Engineer: The target is archease, from Archaea: MAYSYVFRDHTADILFEVHANSSRDICKGAALALFETMVDPTSVAGTNTFQVHVDADTIEHLLFDFLSELIFIKDAEAVIFKDLSVKILETGDGLELEAEITGDHIDLPKHDLKVDVKAVTLHLFKVEEKDGLWNATVLLDI

The starting design is an 83-residue minibinder: QTSFYRSHKVKTKDGRTWRVFTGSVDVMAESASLDVDKDGNPTRVYLTIDGKEYSKEVEPDPNKLYYLPYGPDRVAVIRVQPR

The two are predicted to dock like this:
Amino acid sequence: MAYSYVFRDHTADILFEVHANSSRDICKGAALALFETMVDPTSVAGTNTFQVHVDADTIEHLLFDFLSELIFIKDAEAVIFKDLSVKILETGDGLELEAEITGDHIDLPKHDLKVDVKAVTLHLFKVEEKDGLWNATVLLDI
Amino acid sequence: QTSFYRSHKVKTKDGRTWRVFTGSVDVMAESASLDVDKDGNPTRVYLTIDGKEYSKEVEPDPNKLYYLPYGPDRVAVIRVQPR
């Protein structure tokens, strides 16, 4: 299994953990957890696509900025997401993430919306790797 | 329709780092920079799109969206957040 995640109870915010076997899959798993926080993914057809580029010096910074970009797109376009593909490239100066996100414009009779996420926070945000095993903790401001 | 999204890391002269999220229609925004006030808060965003510079007044509200015209039928969407 390339990745996994689990939801945890937290006060007024939502906290999730992701486990994966690669930097690509930690980013993909975290994005899928964010999507599932906001909507039942089976209610989303995924007929629209969005191209995303993020660069950073570490995987931790890369993931933080990537999740923040997804929230930006959701707000800017009034869309909800279903799935994604992710590619991470190492460059001489750092890391680049390229993603294609699938989703649809929000349609309230159709989409089974859950929680509107305002932001990813730096509080409790962490990405760690040891011996090829990746773990991430993400706290969402709702 | 907006389909090209990028985040830009901008360091201001007071040493703070900001994230400028941009979405554009036909081409990805190339670069971003910021003016700040005396307290270091952003007051204006500059974007380079297709080789031309455009700007928009902003406020220090990390959740607010700004819309920047860069052509007759083209508008970029912007959000500015602290790092």

Where do they meet?

Analyst: The binder's first strand pairs with the target's strand at Gln51 and His53. Its sheet covers a target helix bearing Phe72, Ile73 and the acidic Asp65, Glu69, Asp75 and Glu77. All structures and effects on binding here are computed, not measured.

Engineer: Does R19E leave binding better or worse than the starting design, our first reference?

Analyst: Worse, by prediction. Binder Arg19, on strand 2, lies against target Phe64, salt-bridges Asp65 and hydrogen-bonds to Ser68. The mutant cannot be placed reliably; plausibly, glutamate is repelled by Asp65.

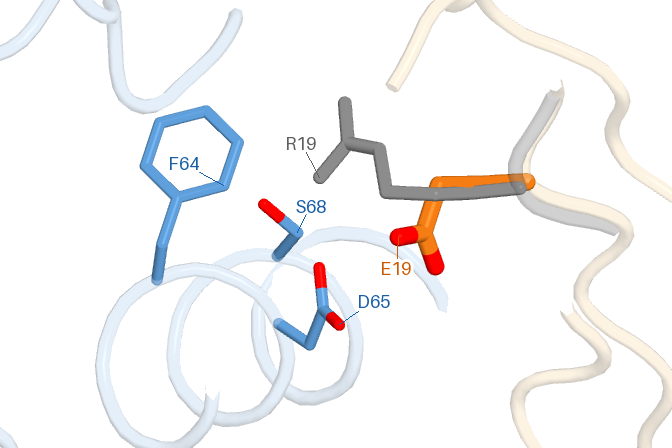
R19E is shown with the old side chain gray, the new one orange, and target Phe64, Asp65 and Ser68 blue. The close-ups each come from a single predicted structure, whose polar contacts are dashed; the discussion ignores those that don't recur across predictions.

Engineer: Is Y5I/L65F likely to harm binding?

Analyst: Yes, likely harmful. Binder Tyr5, on strand 1, nestles among target Phe50, Phe72 and Ile73 and hydrogen-bonds to Glu77. Binder Leu65, in a loop, covers target Phe72, Asp75 and Ala76. No dependable arrangement emerges for the mutant, and neither mutation can be blamed alone.

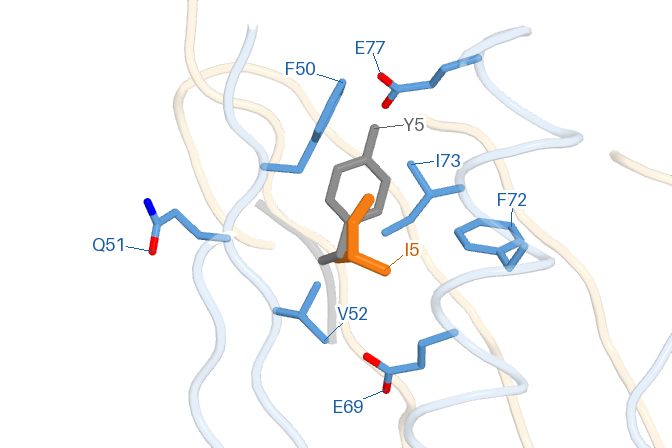
Y5I is shown with target Phe50, Phe72, Ile73 and Glu77.

Engineer: Is binding gained or reduced with Q1R?

Analyst: Neither; predicted binding is about unchanged. The binder's terminal Gln1 only grazes target His105, and arginine finds no lasting partner.

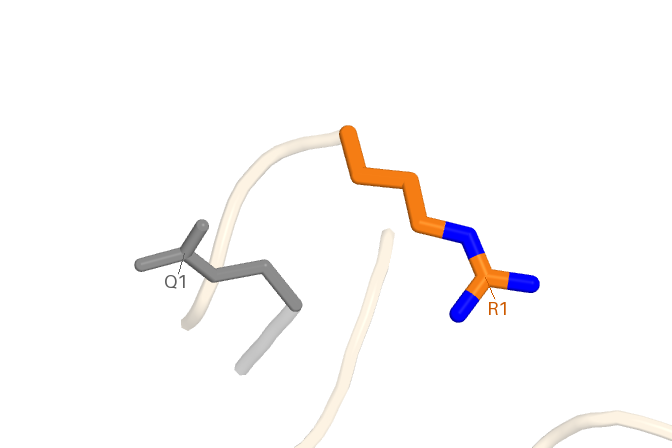
Q1R is shown with no target residue close enough to draw.

Engineer: Is Y5N predicted to improve on the reference?

Analyst: No, it is a step backward, and its placement is uncertain. Asparagine can hydrogen-bond, but probably cannot fill the space the tyrosine ring occupies beside target Phe50 and Ile73.

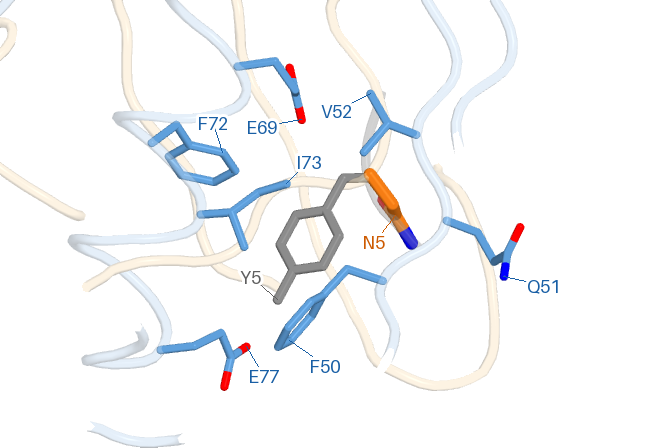
Y5N is shown with target Phe50, Phe72, Ile73 and Glu77.

Engineer: Should R6H/N63K be considered a downgrade?

Analyst: No, it is modelled as a lateral move, so the reference stays. Like arginine, binder His6 rests on target His53 and bonds to Glu69 through its backbone, which needs no particular side chain. Binder loop position 63 skims target Lys118 either way.

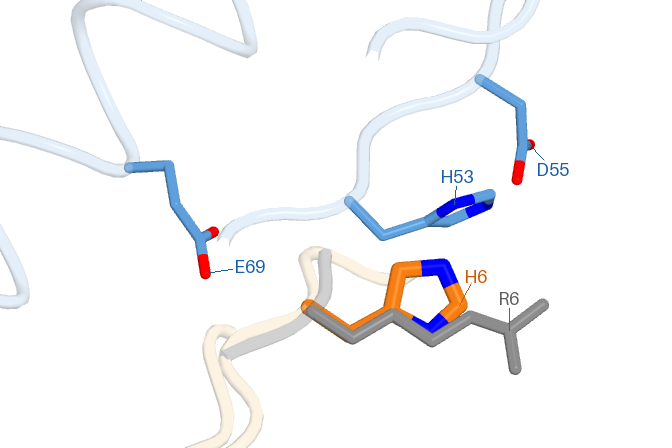
R6H is shown with target His53, Asp55 and Glu69.

Engineer: Does R19N retain, exceed or fall short of the reference's binding?

Analyst: It is predicted to exceed it, and becomes the reference. Binder Asn19 trades arginine's contacts with target Phe64, Asp65 and Ser68 for a hydrogen bond to Asp65. Binder Arg83 also loses its hydrogen bond to target His61. These contacts do not explain the gain.

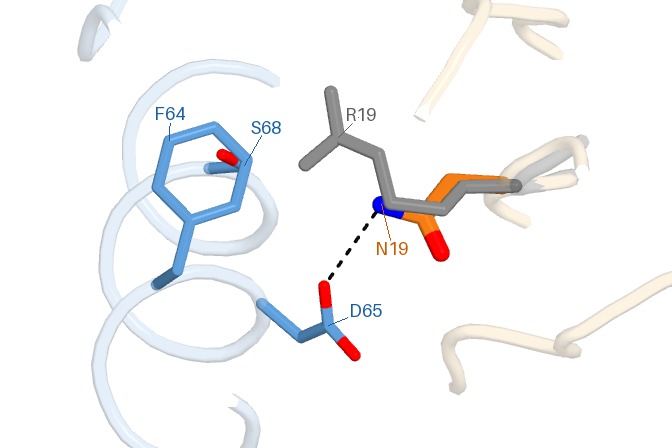
R19N is shown with target Phe64, Asp65 and Ser68.

Engineer: Does K9Q/I78K leave binding better or worse?

Analyst: Far worse in the prediction, with no trustworthy placement. In the reference, binder Lys9 only brushes target Asp55 and Asp65, and binder Ile78 hardly reaches target Phe72. Lysine at 78 might disturb the binder's own fold, but the two effects cannot be separated.

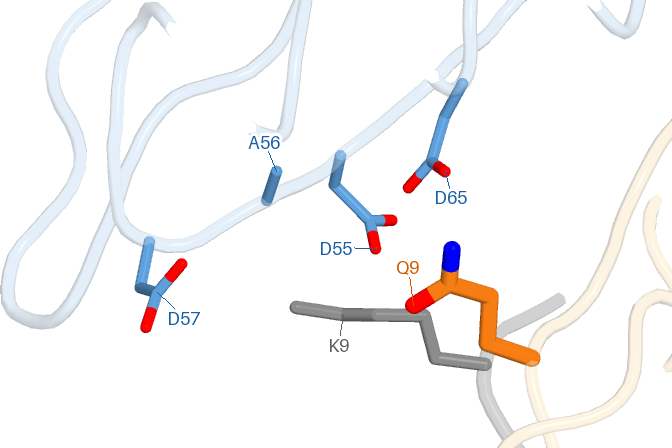
K9Q is shown with target Asp55, Ala56, Asp57 and Asp65.

Engineer: Is S7W likely to be harmful?

Analyst: Yes, likely very harmful. Binder Ser7, on strand 1, bonds through its backbone to target Glu69, whereas the mutant has no clear binding position. So close an approach may leave no room for tryptophan.

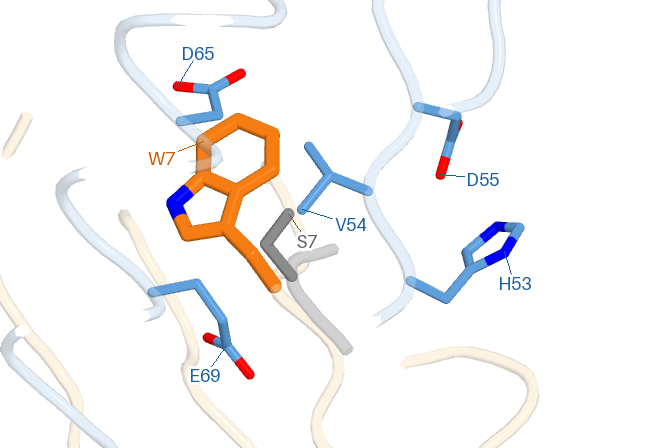
S7W is shown with target His53, Asp55, Asp65 and Glu69.

Engineer: Is binding gained or reduced with R79H?

Analyst: Reduced, as computed. Binder Arg79, on strand 7, lies against target Phe72 and salt-bridges Asp75. Histidine keeps only the Phe72 contact, presumably being too short and too seldom charged to hold Asp75.

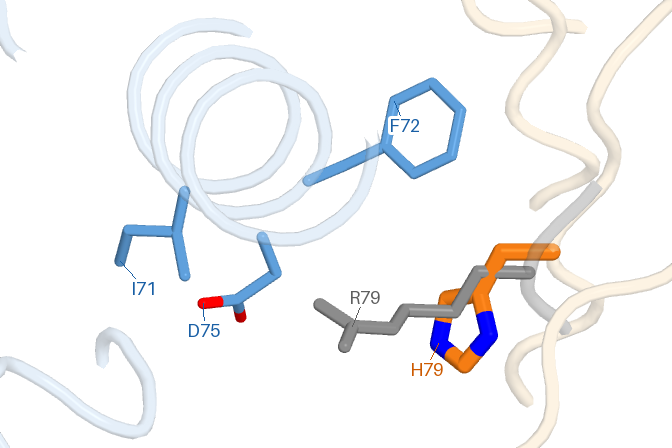
R79H is shown with target Ile71, Phe72 and Asp75.

Engineer: Is R79L predicted to be an improvement?

Analyst: No, a large step backward, leaving the binder's position in doubt. Leucine offers a nonpolar surface for target Phe72 but no charge for Asp75. Both replacements thus suggest that the salt bridge matters.

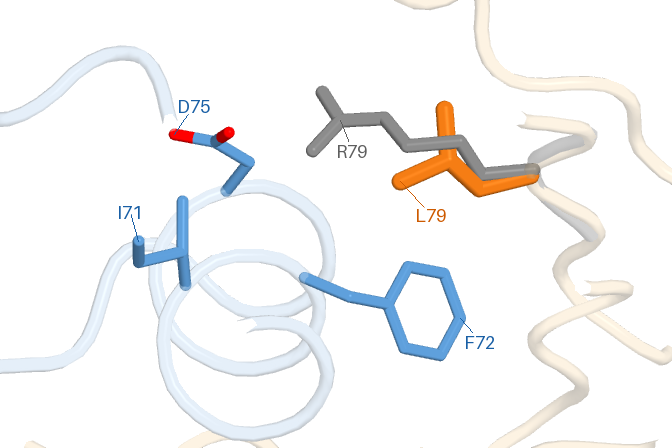
R79L is shown with target Ile71, Phe72 and Asp75.

Engineer: Should G23R count as a downgrade?

Analyst: No, it is a predicted upgrade and the new reference. Binder Gly23, on strand 2, scarcely meets target Phe72. Arginine lies against that ring and salt-bridges target Glu77, so it probably helps by filling unused space. Meanwhile, binder Ser3 gains a hydrogen bond to target Glu77, and binder Arg6 loses its backbone bond to target Glu69.

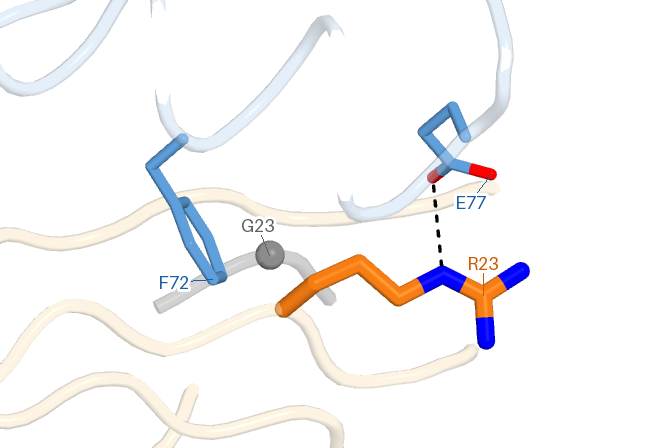
G23R is shown with target Phe72 and Glu77.

Engineer: Does N19R retain, exceed or fall short of that reference?

Analyst: It falls short in predicted binding. Restoring arginine replaces the hydrogen bond to target Asp65 with packing and a salt bridge, yet asparagine again comes out ahead. Perhaps a short, neutral side chain costs less to hold in place.

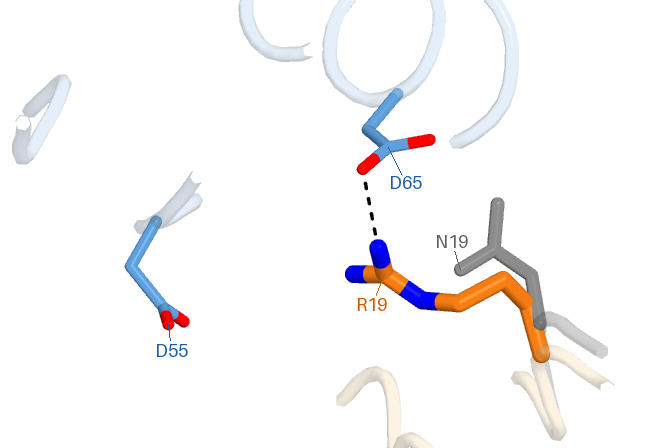
N19R is shown with target Asp55 and Asp65.

Engineer: Does N63D leave binding better or worse?

Analyst: Far worse, as modelled. Binder Asn63 lightly touches target Lys118 and Ala119, while aspartate settles against Lys118 without a salt bridge. The contacts do not account for the loss, though extra negative charge may suit this acidic site poorly.

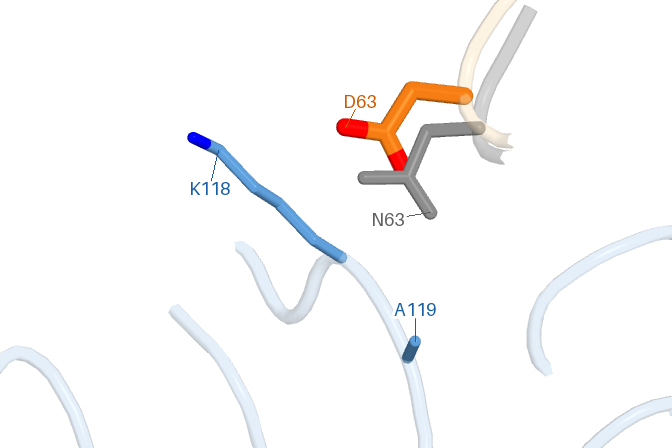
N63D is shown with target Lys118 and Ala119.

Engineer: Is Y5N/N63F likely to harm binding?

Analyst: Yes, likely by a wide margin. Binder Asn5 still touches target Ile73 and hydrogen-bonds to Glu77, but loses tyrosine's packing against Glu77. Binder Phe63 now presses on target Lys118 and Ala119, and binder Ser7 gains a backbone bond to target Glu69. Y5N is unfavorable alone in the starting design, so it probably contributes; the share of N63F is unknown.

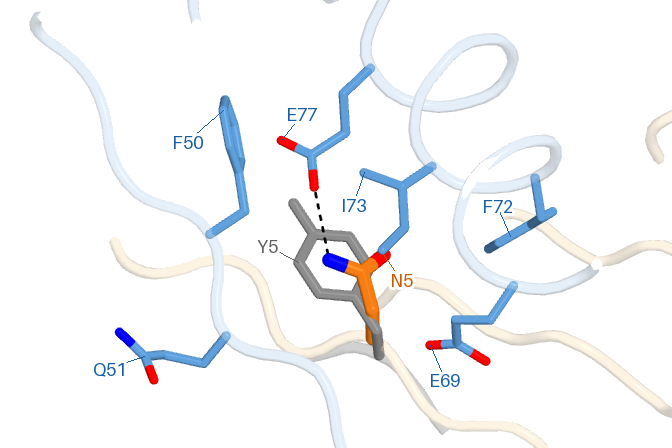
Y5N is shown with target Phe50, Phe72, Ile73 and Glu77.

Engineer: Is binding gained or reduced with K9V?

Analyst: Greatly reduced, by prediction. In the current reference, binder Lys9, on strand 1, hydrogen-bonds to the backbone of target Asp55 and salt-bridges Asp65. Valine's side chain can do neither, and binder Ser3 also lets go of target Glu77. New contacts from binder Tyr5, Arg6 and Arg83 apparently fail to compensate.

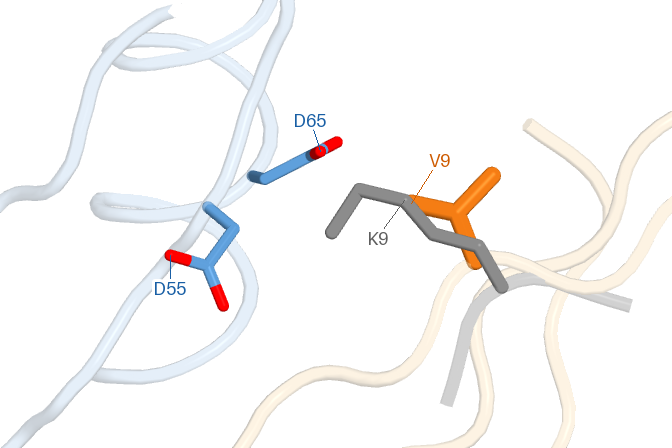
K9V is shown with target Asp55 and Asp65.

Engineer: Is K9R predicted to improve on the reference?

Analyst: No, it is a large step backward. Arginine keeps the salt bridge to target Asp65 and leans on His61, but misses the Asp55 backbone. Binder Tyr5 and Arg6 gain contacts while Ser3, Arg23 and Leu65 lose some. Positive charge alone seems insufficient here.

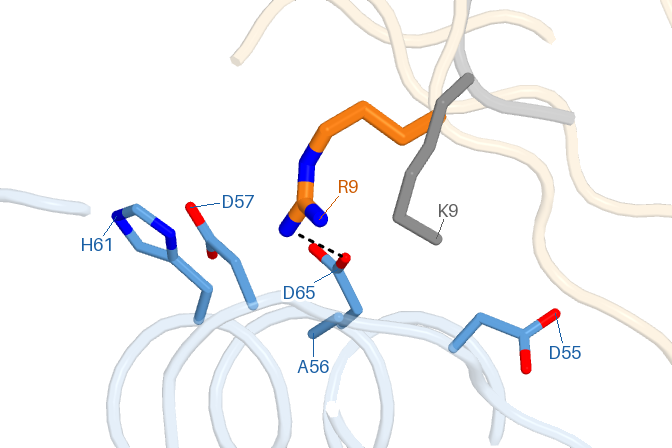
K9R is shown with target Asp55, His61 and Asp65.

Engineer: Should K9H/R23V be considered a downgrade?

Analyst: No, it is a computed upgrade, and both mutations enter the reference. Binder His9 keeps the bond to target Asp55's backbone, binder Val23 stays against target Phe72, and binder Tyr5 picks up target Phe50. The salt bridges from positions 9 and 23 both disappear, suggesting they are dispensable in this combination. Neither mutation can take the credit alone.

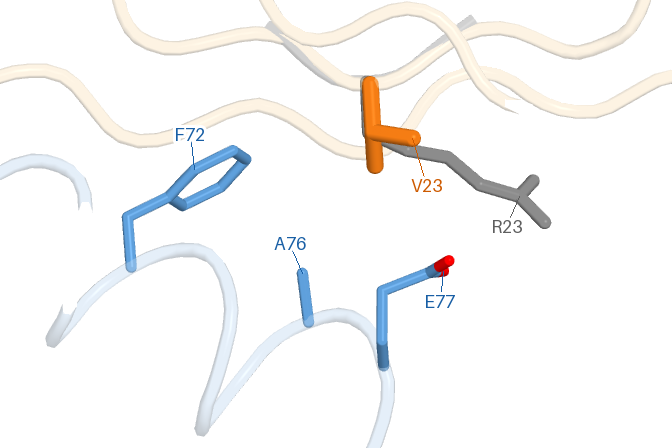
R23V is shown with target Phe72, Ala76 and Glu77.

Engineer: Does R6L/V23M retain, exceed or fall short of the reference's binding?

Analyst: It is expected to fall far short. Binder position 6 only grazes target Glu69 before and after. Binder Met23 keeps target Phe72 and reaches Glu77, but binder His9 loses its bond to target Asp55. That echoes K9V and K9R and may explain the drop, though either mutation could be responsible.

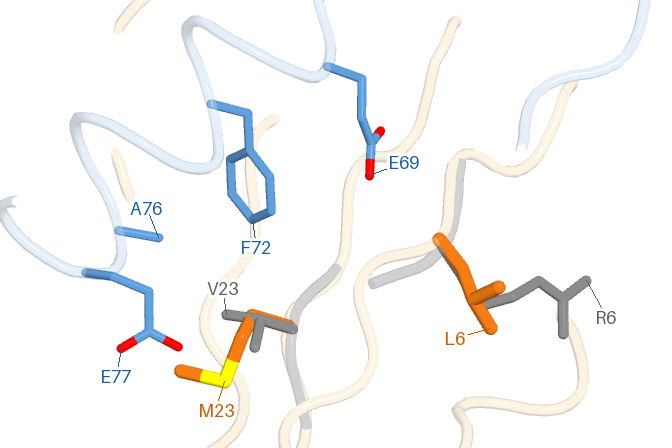
R6L/V23M is shown with target Glu69, Phe72, Ala76 and Glu77.

Engineer: Which design is best overall?

Analyst: The one carrying K9H/R19N/G23V relative to the start. Its predicted binding is far better, and its interface is modelled with confidence: QTSFYRSHHVKTKDGRTWNVFTVSVDVMAESASLDVDKDGNPTRVYLTIDGKEYSKEVEPDPNKLYYLPYGPDRVAVIRVQPR

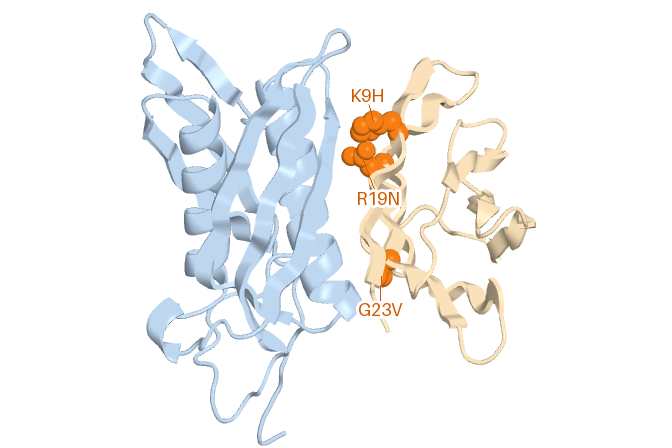
The final complex is shown with the target pale blue, the binder pale orange, and the side chains changed by K9H/R19N/G23V as orange spheres.

Engineer: What does this target want from a binder?

Analyst: The predictions favor a covered hydrophobic center. Binder Phe21, Val23, Leu65 and Arg79 surround target Phe72, binder Val77 meets target Ala76, and the binder's aromatic Tyr5 spans target Phe50, Ile73 and Glu77.

Around that center, they favor polar side chains of suitable reach: arginine at binder position 79 for target Asp75, asparagine at 19 for target Asp65, and histidine or lysine at 9 for target Asp55's backbone. Binder Ser3 and Ser7 add hydrogen bonds to target Glu77 and Glu69, respectively.

They disfavor acidic residues at binder positions 19 and 63, tryptophan's bulk at 7, and giving up Tyr5 or Arg79. Acidic as the site is, a salt bridge guarantees nothing: arginine forms one at both 9 and 19, yet is predicted to bind worse than a shorter side chain at each.